The target is a bacterial cytidine deaminase.

Target sequence: MLEAARAALENAYSPYSSIRVAAAVLTGSGQIYAGCNIENSSYSLTICAERSCLFHALVHGEREFKAMAIITDSEQVTSPCGACRQVLAEFAPQMPIIFANPQGERLFSVDQLLPAQFTLQK

Starting nanobody, numbered sequentially rather than by an antibody scheme: QVKLQESGGGLVQPGESLTLSCAVSVRLSDFVLVGWYRQAPGKQREMVASIILEEAMDYLDSVKGRFTVSRDNTKNTVKLQMNSLKPEDTAIYYCNAKGLRDGESYEYWGQGTQVTVSS

Backbone model:
């Protein structure tokens, strides 16, 4: 997983922040999908590594997720952003997340990162 | 209380092998991320090998192909097989285990075991 994320990190598009983030997800089928951050000059259009990674797996029909590893070369980034937490919670609320930066690896669950998740009942 | 105890360190010649073992005092299957870190004098601690959910292994590039990490949930042990040892592998090796309980993360470290590869 971390090897796949490290490979994807080289493809991050971050001309505005200079912060590179990549992610890899292990799916229920045993497959690994990777993603990286893709920034936009209109920051609201930026796609984070976690979302690009998850969407990569979803497009291939994956619906079960075992763990996500997130890697960055920036000491400033210590956890996923709020928008990414909501997107991850939609599909994998109990998935463990391994977050790695130059100082080490940390473990979170999606539930831990987004308590009282926004939901819509039908 | 939860205890991680490393063993198997020692002094060896270049090219020799060592097996490090980490005994965990509770169920190892309760942990999501287990592995080995090392710290050489004057350097920062670095991840050497890790296992996520018994399914995904990851290795420091300089040890790939030489080191193998494994976990045995029946015996509650984590092992690091170190082959083709080099002087640059000299360090204190630490066992680490990270888990989730009721949505909160927790981790434990061992005390470390010295590995010395003569130059």

All structures and binding outcomes here are computed, not measured.

## Design 1: E55Y

In the E55Y variant, predicted recognition of the target is poorer. The binder's Glu55, in CDR2, rests against target Lys66 and forms a salt bridge with it. Tyrosine removes the charge and adds a bulky ring, either of which could matter, but the variant has no reliable pose to inspect. The starting nanobody remains the current lead.

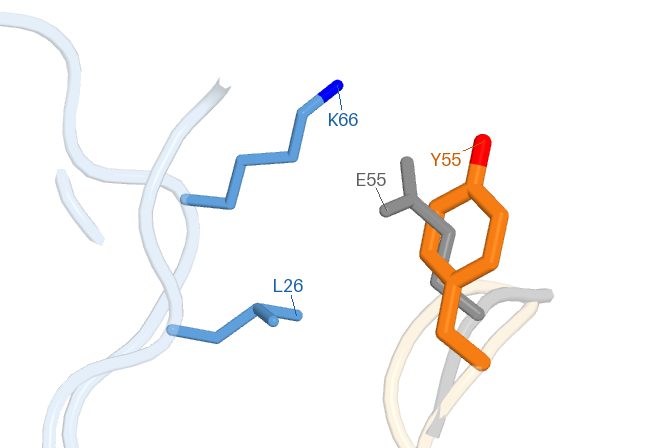
E55Y beside target Leu26 and Lys66, with the old side chain gray, the new one orange and target residues blue. In every panel, a dashed line is a polar contact in that particular model; the text counts only contacts that most of the models share.

## Design 2: G99L

With G99L in place, the binder is predicted to roughly match the current lead. Its Gly99, in CDR3, only grazes target Leu107, and leucine does the same. The added hydrophobic bulk apparently finds nothing to bury itself against, and it is not kept.

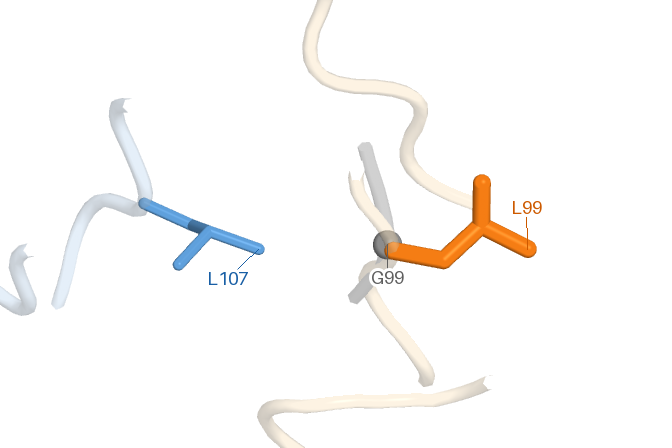
G99L near target Leu107.

## Design 3: D58E

D58E makes little difference to modelled binding. In CDR2, Asp58 lies against target Leu2 and pairs with target Arg6. The longer glutamate gives up that salt bridge, instead touching target Met1 and Leu2 and hydrogen bonding to their backbone. Elsewhere, binder Lys98 gains a hydrogen bond to the backbone of target Glu105, while binder Lys64 comes near the like-charged Arg6. Gains and losses seem to cancel, and Asp58 stays.

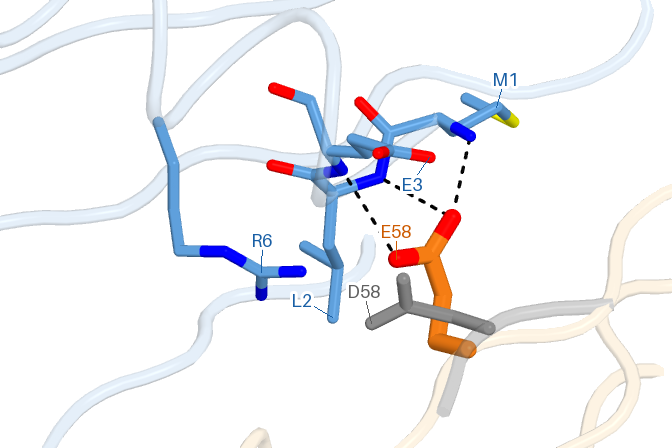
D58E with target Met1, Leu2, Glu3 and Arg6.

## Design 4: E55A+D58A+S105D

The E55A+D58A+S105D variant is predicted to recognize the target less well. The alanines remove the binder's acidic partners for target Lys66 and Arg6. In CDR3, aspartate replaces Ser105, which touches target Leu107 and hydrogen bonds to its backbone. No dependable pose emerges, and the loss cannot be assigned to any one substitution. All are dropped.

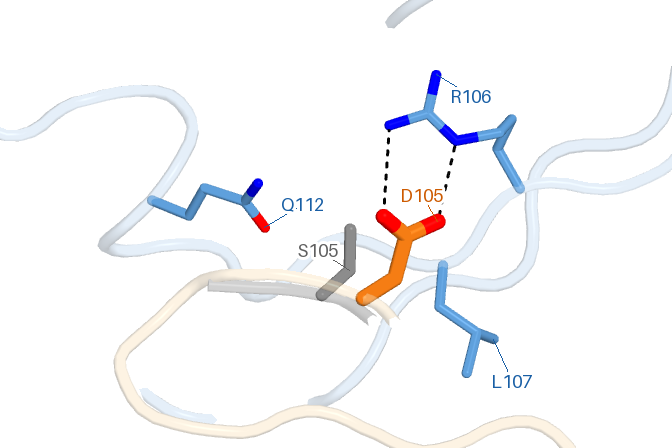
S105D with target Arg106, Leu107 and Gln112.

## Design 5: A56V+M57Y+L100W

With A56V+M57Y+L100W in place, the binder outperforms the current lead in the predictions. In CDR2, Ala56 simply touches target Met1, whereas Val56 forms a backbone-to-backbone hydrogen bond with it. Met57 has no consistent contact, but Tyr57 makes a similar bond with target Leu2 and nestles against Leu2, Ala69 and Ile98. Binder Ile52 also reaches target Ala67.

In CDR3, Trp100 keeps leucine's contacts with target Pro96, Leu107, Phe108 and Ser109 and adds a hydrogen bond to Gln112. Large aromatics can cover nonpolar surface while offering a polar group, which may help at both sites, though this design cannot apportion the credit. It becomes the current lead.

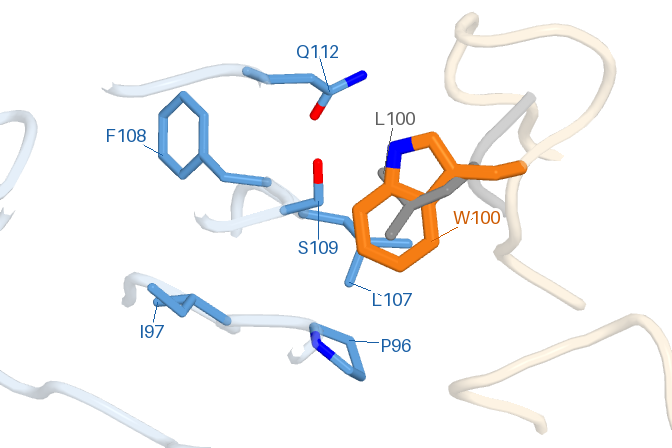
L100W among target Pro96, Ile97, Leu107, Phe108, Ser109 and Gln112.

## Design 6: E55S

E55S is a large loss for predicted binding. In the current lead, the binder's Glu55 leans on target Leu26 rather than pairing with Lys66, and serine leaves no trustworthy pose. Since both a larger and a smaller neutral residue fare worse here, glutamate's combination of reach and charge may be what counts. It is retained.

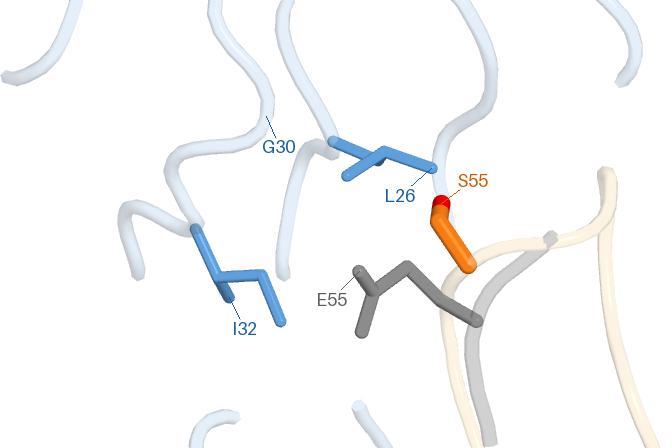
E55S laid onto the earlier design's pose, with target Leu26, Gly30 and Ile32.

## Design 7: L33Y

In the L33Y variant, computed recognition is weaker. The binder's Leu33, in CDR1, sits against target Ile98, and so does tyrosine. The contacts do not explain the drop, although a rigid ring may fit less comfortably than leucine. The substitution is discarded.

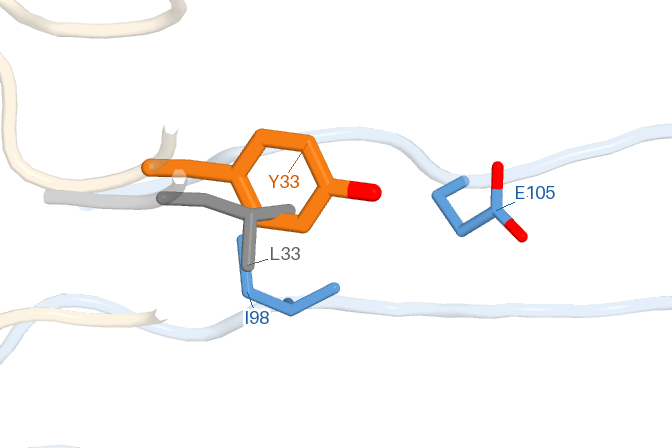
L33Y with target Ile98 and Glu105.

## Design 8: Y57G

With Y57G in place, the binder is expected to fall far short of the current lead, and no convincing pose is found. Glycine removes the ring that covers target Leu2, Ala69 and Ile98. Its flexibility may also loosen the backbone that bonds to Leu2. Tyr57 stays.

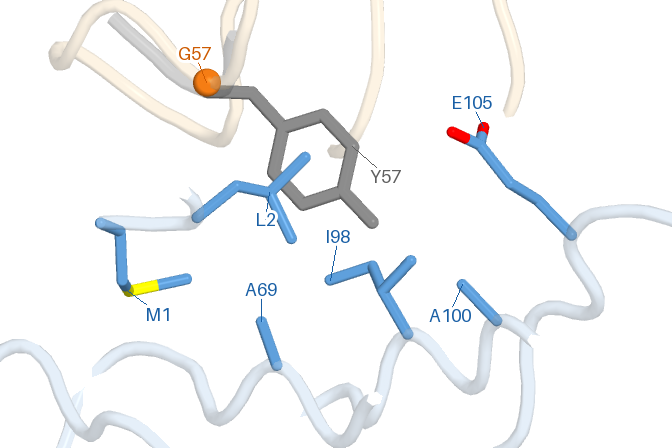
Y57G with target Met1, Leu2, Ala69, Ile98, Ala100 and Glu105.

## Design 9: G99S

G99S is a gain for predicted binding. Glycine brushes target Leu107, while serine has no persistent target contact, so the benefit is probably indirect. Binder Lys98 gains a salt bridge with target Glu105, and binder Ser105 settles against Leu107 as binder Val32 leaves it. Binder Tyr57 trades target Ile98 for Met1.

Leucine at position 99 changes little, so merely replacing glycine is not enough; a small polar side chain may favor a useful CDR3 shape. This design is now the current lead.

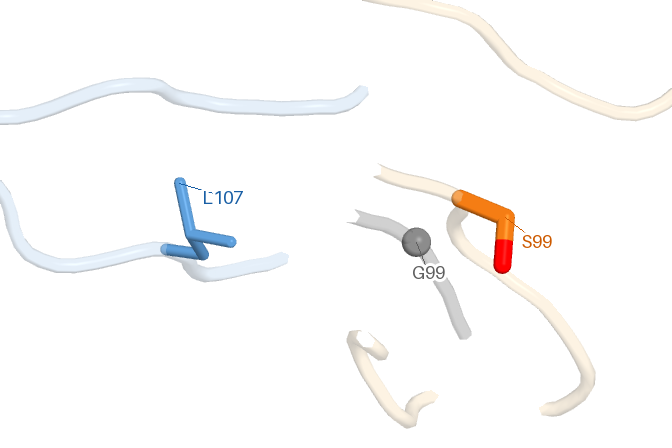
G99S near target Leu107.

## Design 10: I52V+L53S+G103E

Predicted recognition declines in the I52V+L53S+G103E variant. In CDR2, Val52 keeps isoleucine's contact with target Met1 but exchanges Ala67 for Ile98. Ser53 only skims target Leu26 and Lys66, where leucine fits closely. In CDR3, Glu103 makes a backbone hydrogen bond to target Gln112, which glycine only grazes. Binder Tyr57 regains target Ile98, but Trp100 loses target Leu107. Thinner hydrophobic packing is a plausible cause, though no substitution is isolated. None is kept.

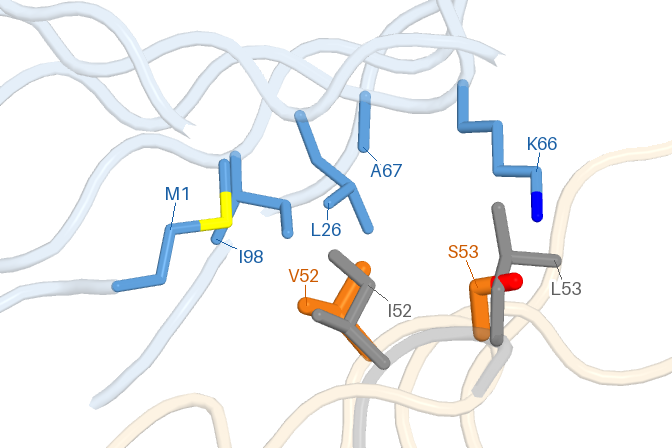
I52V+L53S with target Met1, Leu26, Lys66, Ala67 and Ile98.

## Design 11: V56Y

With V56Y in place, the binder is predicted to trail the current lead badly. Val56 bonds to target Met1 through its backbone, and the tyrosine variant has no reliable pose. Alanine and valine are both accommodated here, so a large ring may crowd the close approach that backbone pairing needs. Val56 stays.

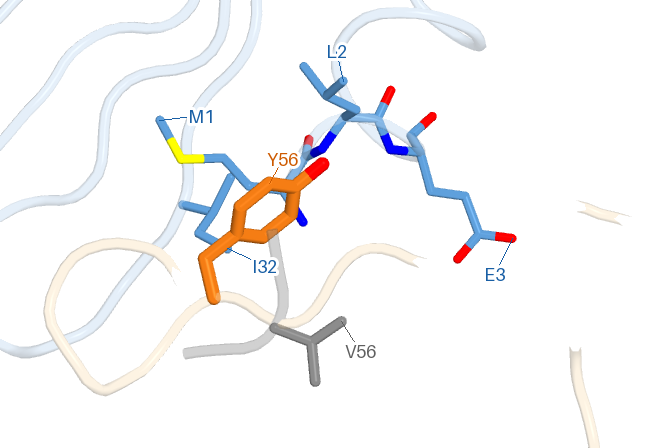
V56Y laid onto the earlier design's pose, with target Met1, Leu2, Glu3 and Ile32.

## Design 12: Y57R

Y57R sharply reduces modelled binding. The binder's Tyr57 now pairs with the backbone of target Met1 and Leu2 and lies against those residues and Ala69. Arginine yields no credible pose, perhaps because a flexible, charged side chain suits this nonpolar patch poorly. It is not adopted.

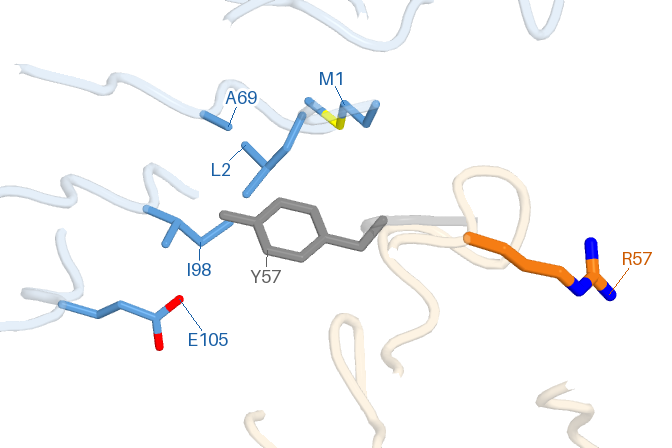
Y57R laid onto the earlier design's pose, with target Met1, Leu2, Ala69, Ile98 and Glu105.

## Design 13: Y57L

In the Y57L variant, predicted recognition is much poorer. Leucine preserves the backbone bonds to target Met1 and Leu2, but nestles against Leu2 and Ile98, giving up the packing with Met1 and Ala69. Binder Ile52 also loses target Met1, and binder Ser105 loses target Leu107. Backbone pairing and hydrophobicity thus appear insufficient without tyrosine's broad ring, and the current lead stands.

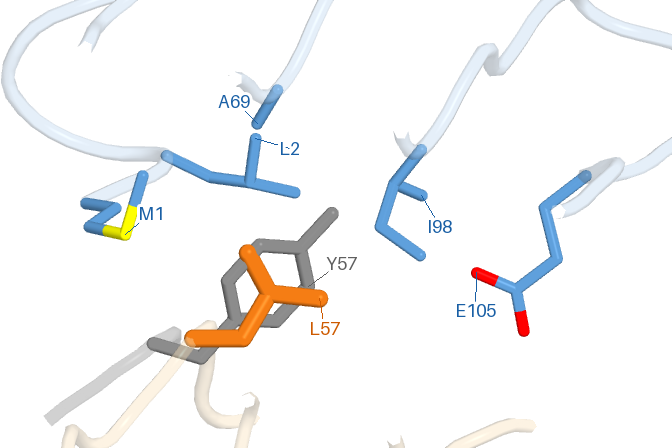
Y57L with target Met1, Leu2, Ala69, Ile98 and Glu105.

## Design 14: I52L

With I52L in place, the binder ranks far below the current lead in predicted binding. Leucine retains the contacts with target Met1 and Ala67 and adds Ile98, while binder Tyr57 shifts from Met1 to Ile98. These changes hardly account for so large a drop, but they show that an added contact need not help. Isoleucine's particular shape may support CDR2, and it is retained.

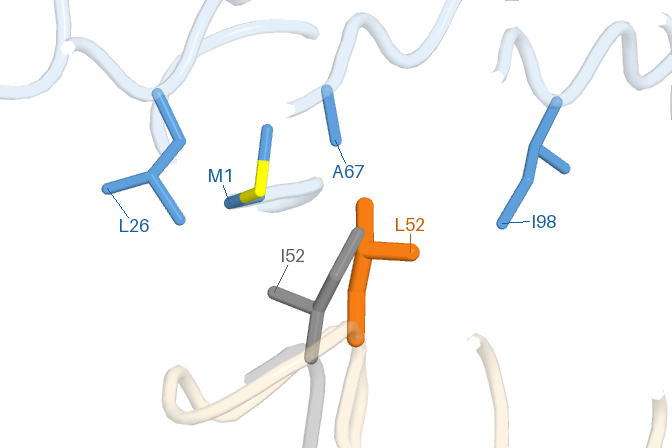
I52L with target Met1, Leu26, Ala67 and Ile98.

## Design 15: L53G+Y57L+W100L

L53G+Y57L+W100L is a major loss for computed binding. Gly53 abandons target Leu26 and Lys66. Leu57 keeps its backbone bond to target Leu2 but loses Met1 and Ala69. Leu100 still occupies the patch around target Pro96 and Leu107, but lacks tryptophan's contact with Ile98 and hydrogen bond to the Phe108 backbone. The salt bridge from binder Lys98 to target Glu105 also disappears.

Because Y57L alone is already very costly, this says little about the other two substitutions. None is carried forward.

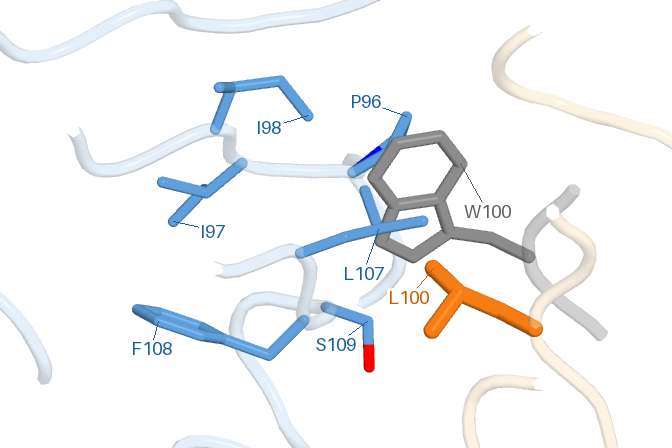
W100L among target Pro96, Ile97, Ile98, Leu107, Phe108 and Ser109.

## Design 16: S105Y

The S105Y variant is predicted to recognize the target far less well. Tyrosine still touches target Leu107 but lacks serine's hydrogen bond to its backbone. Binder Lys98 loses its salt bridge with target Glu105, and binder Tyr57 slips from target Met1 and Ala69 toward Ile98. Bulk here seems to disturb both CDR3 and CDR2, so Ser105 stays.

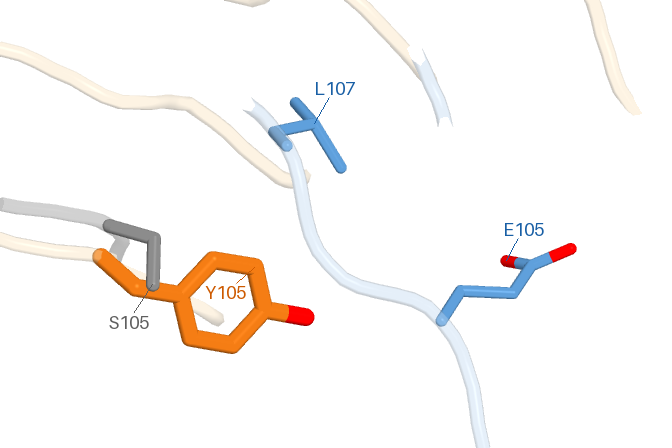
S105Y with target Glu105 and Leu107, the old binder laid onto the new pose.

## Design 17: L33F

With L33F in place, the binder greatly underperforms the current lead in the predictions. Phenylalanine presses against target Ile98, which Leu33 only brushes in this lead. However, binder Tyr57 moves from target Met1 to Ile98, and binder Ser105 loses its packing with target Leu107. Together with L33Y, this suggests that a ring here unsettles the surrounding fit. Leucine is kept.

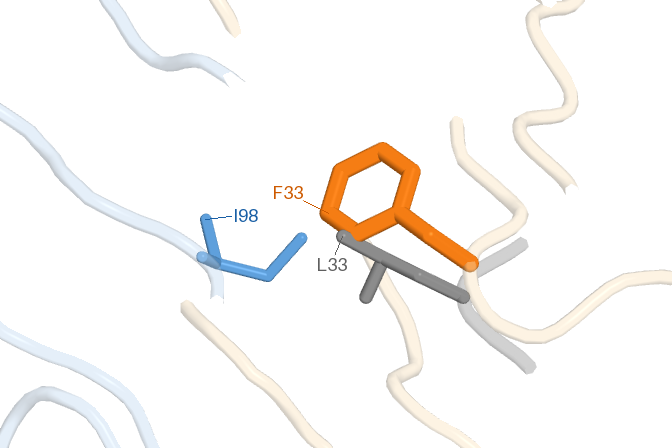
L33F beside target Ile98.

## Design 18: L53F

L53F improves predicted binding. Like the binder's Leu53, phenylalanine rests on target Leu26 and Lys66. The only new contact brings binder Glu107 near the like-charged target Glu105, which would not be expected to help. The ring may cover Leu26 and the aliphatic stem of Lys66 more fully, though the contacts alone do not establish this. The substitution is kept.

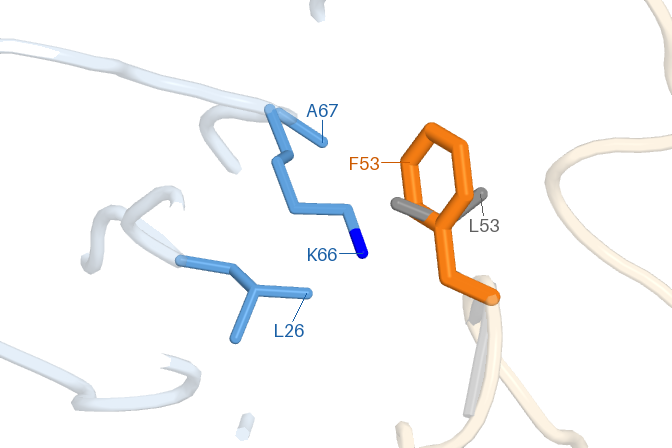
L53F with target Leu26, Lys66 and Ala67.

## The resulting nanobody

The best design overall carries L53F+A56V+M57Y+G99S+L100W. It is predicted to bind far better than the starting nanobody, with a confidently modelled interface.

Final sequence: QVKLQESGGGLVQPGESLTLSCAVSVRLSDFVLVGWYRQAPGKQREMVASIIFEEVYDYLDSVKGRFTVSRDNTKNTVKLQMNSLKPEDTAIYYCNAKSWRDGESYEYWGQGTQVTVSS

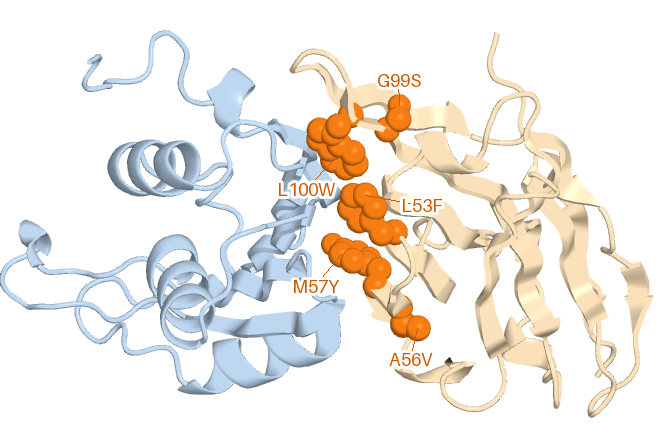
The whole final complex, with the target pale blue, the binder pale orange and side chains that differ from the start as orange spheres.

## What this target wants from a binder

The predictions favor a CDR2 that pairs its backbone with target Met1 and Leu2, using a compact valine at binder position 56 and tyrosine at 57, which also reaches target Ala69. Around these, they favor Ile52 against target Met1 and Ala67, Phe53 over target Leu26 and Lys66, and glutamate at 55. Position 58 accepts either acidic residue. Asp58 pairs with target Arg6, and framework Lys64 with target Glu3.

In CDR3, the favored design spreads Trp100 across target Pro96, Ile98, Leu107 and Ser109, with a hydrogen bond to the Phe108 backbone, although tryptophan's contribution is never isolated. Small serines suit binder positions 99 and 105. Target Glu105 is met by a salt bridge from binder Lys98 and a hydrogen bond from framework Tyr37.

The predictions disfavor aromatic rings at binder positions 33, 55, 56 and 105, serine at 55, leucine at 52, and glycine, arginine or leucine at 57. They favor aromatic bulk selectively, at 53, 57 and probably 100, where the target appears to offer nonpolar surface and room to cover it.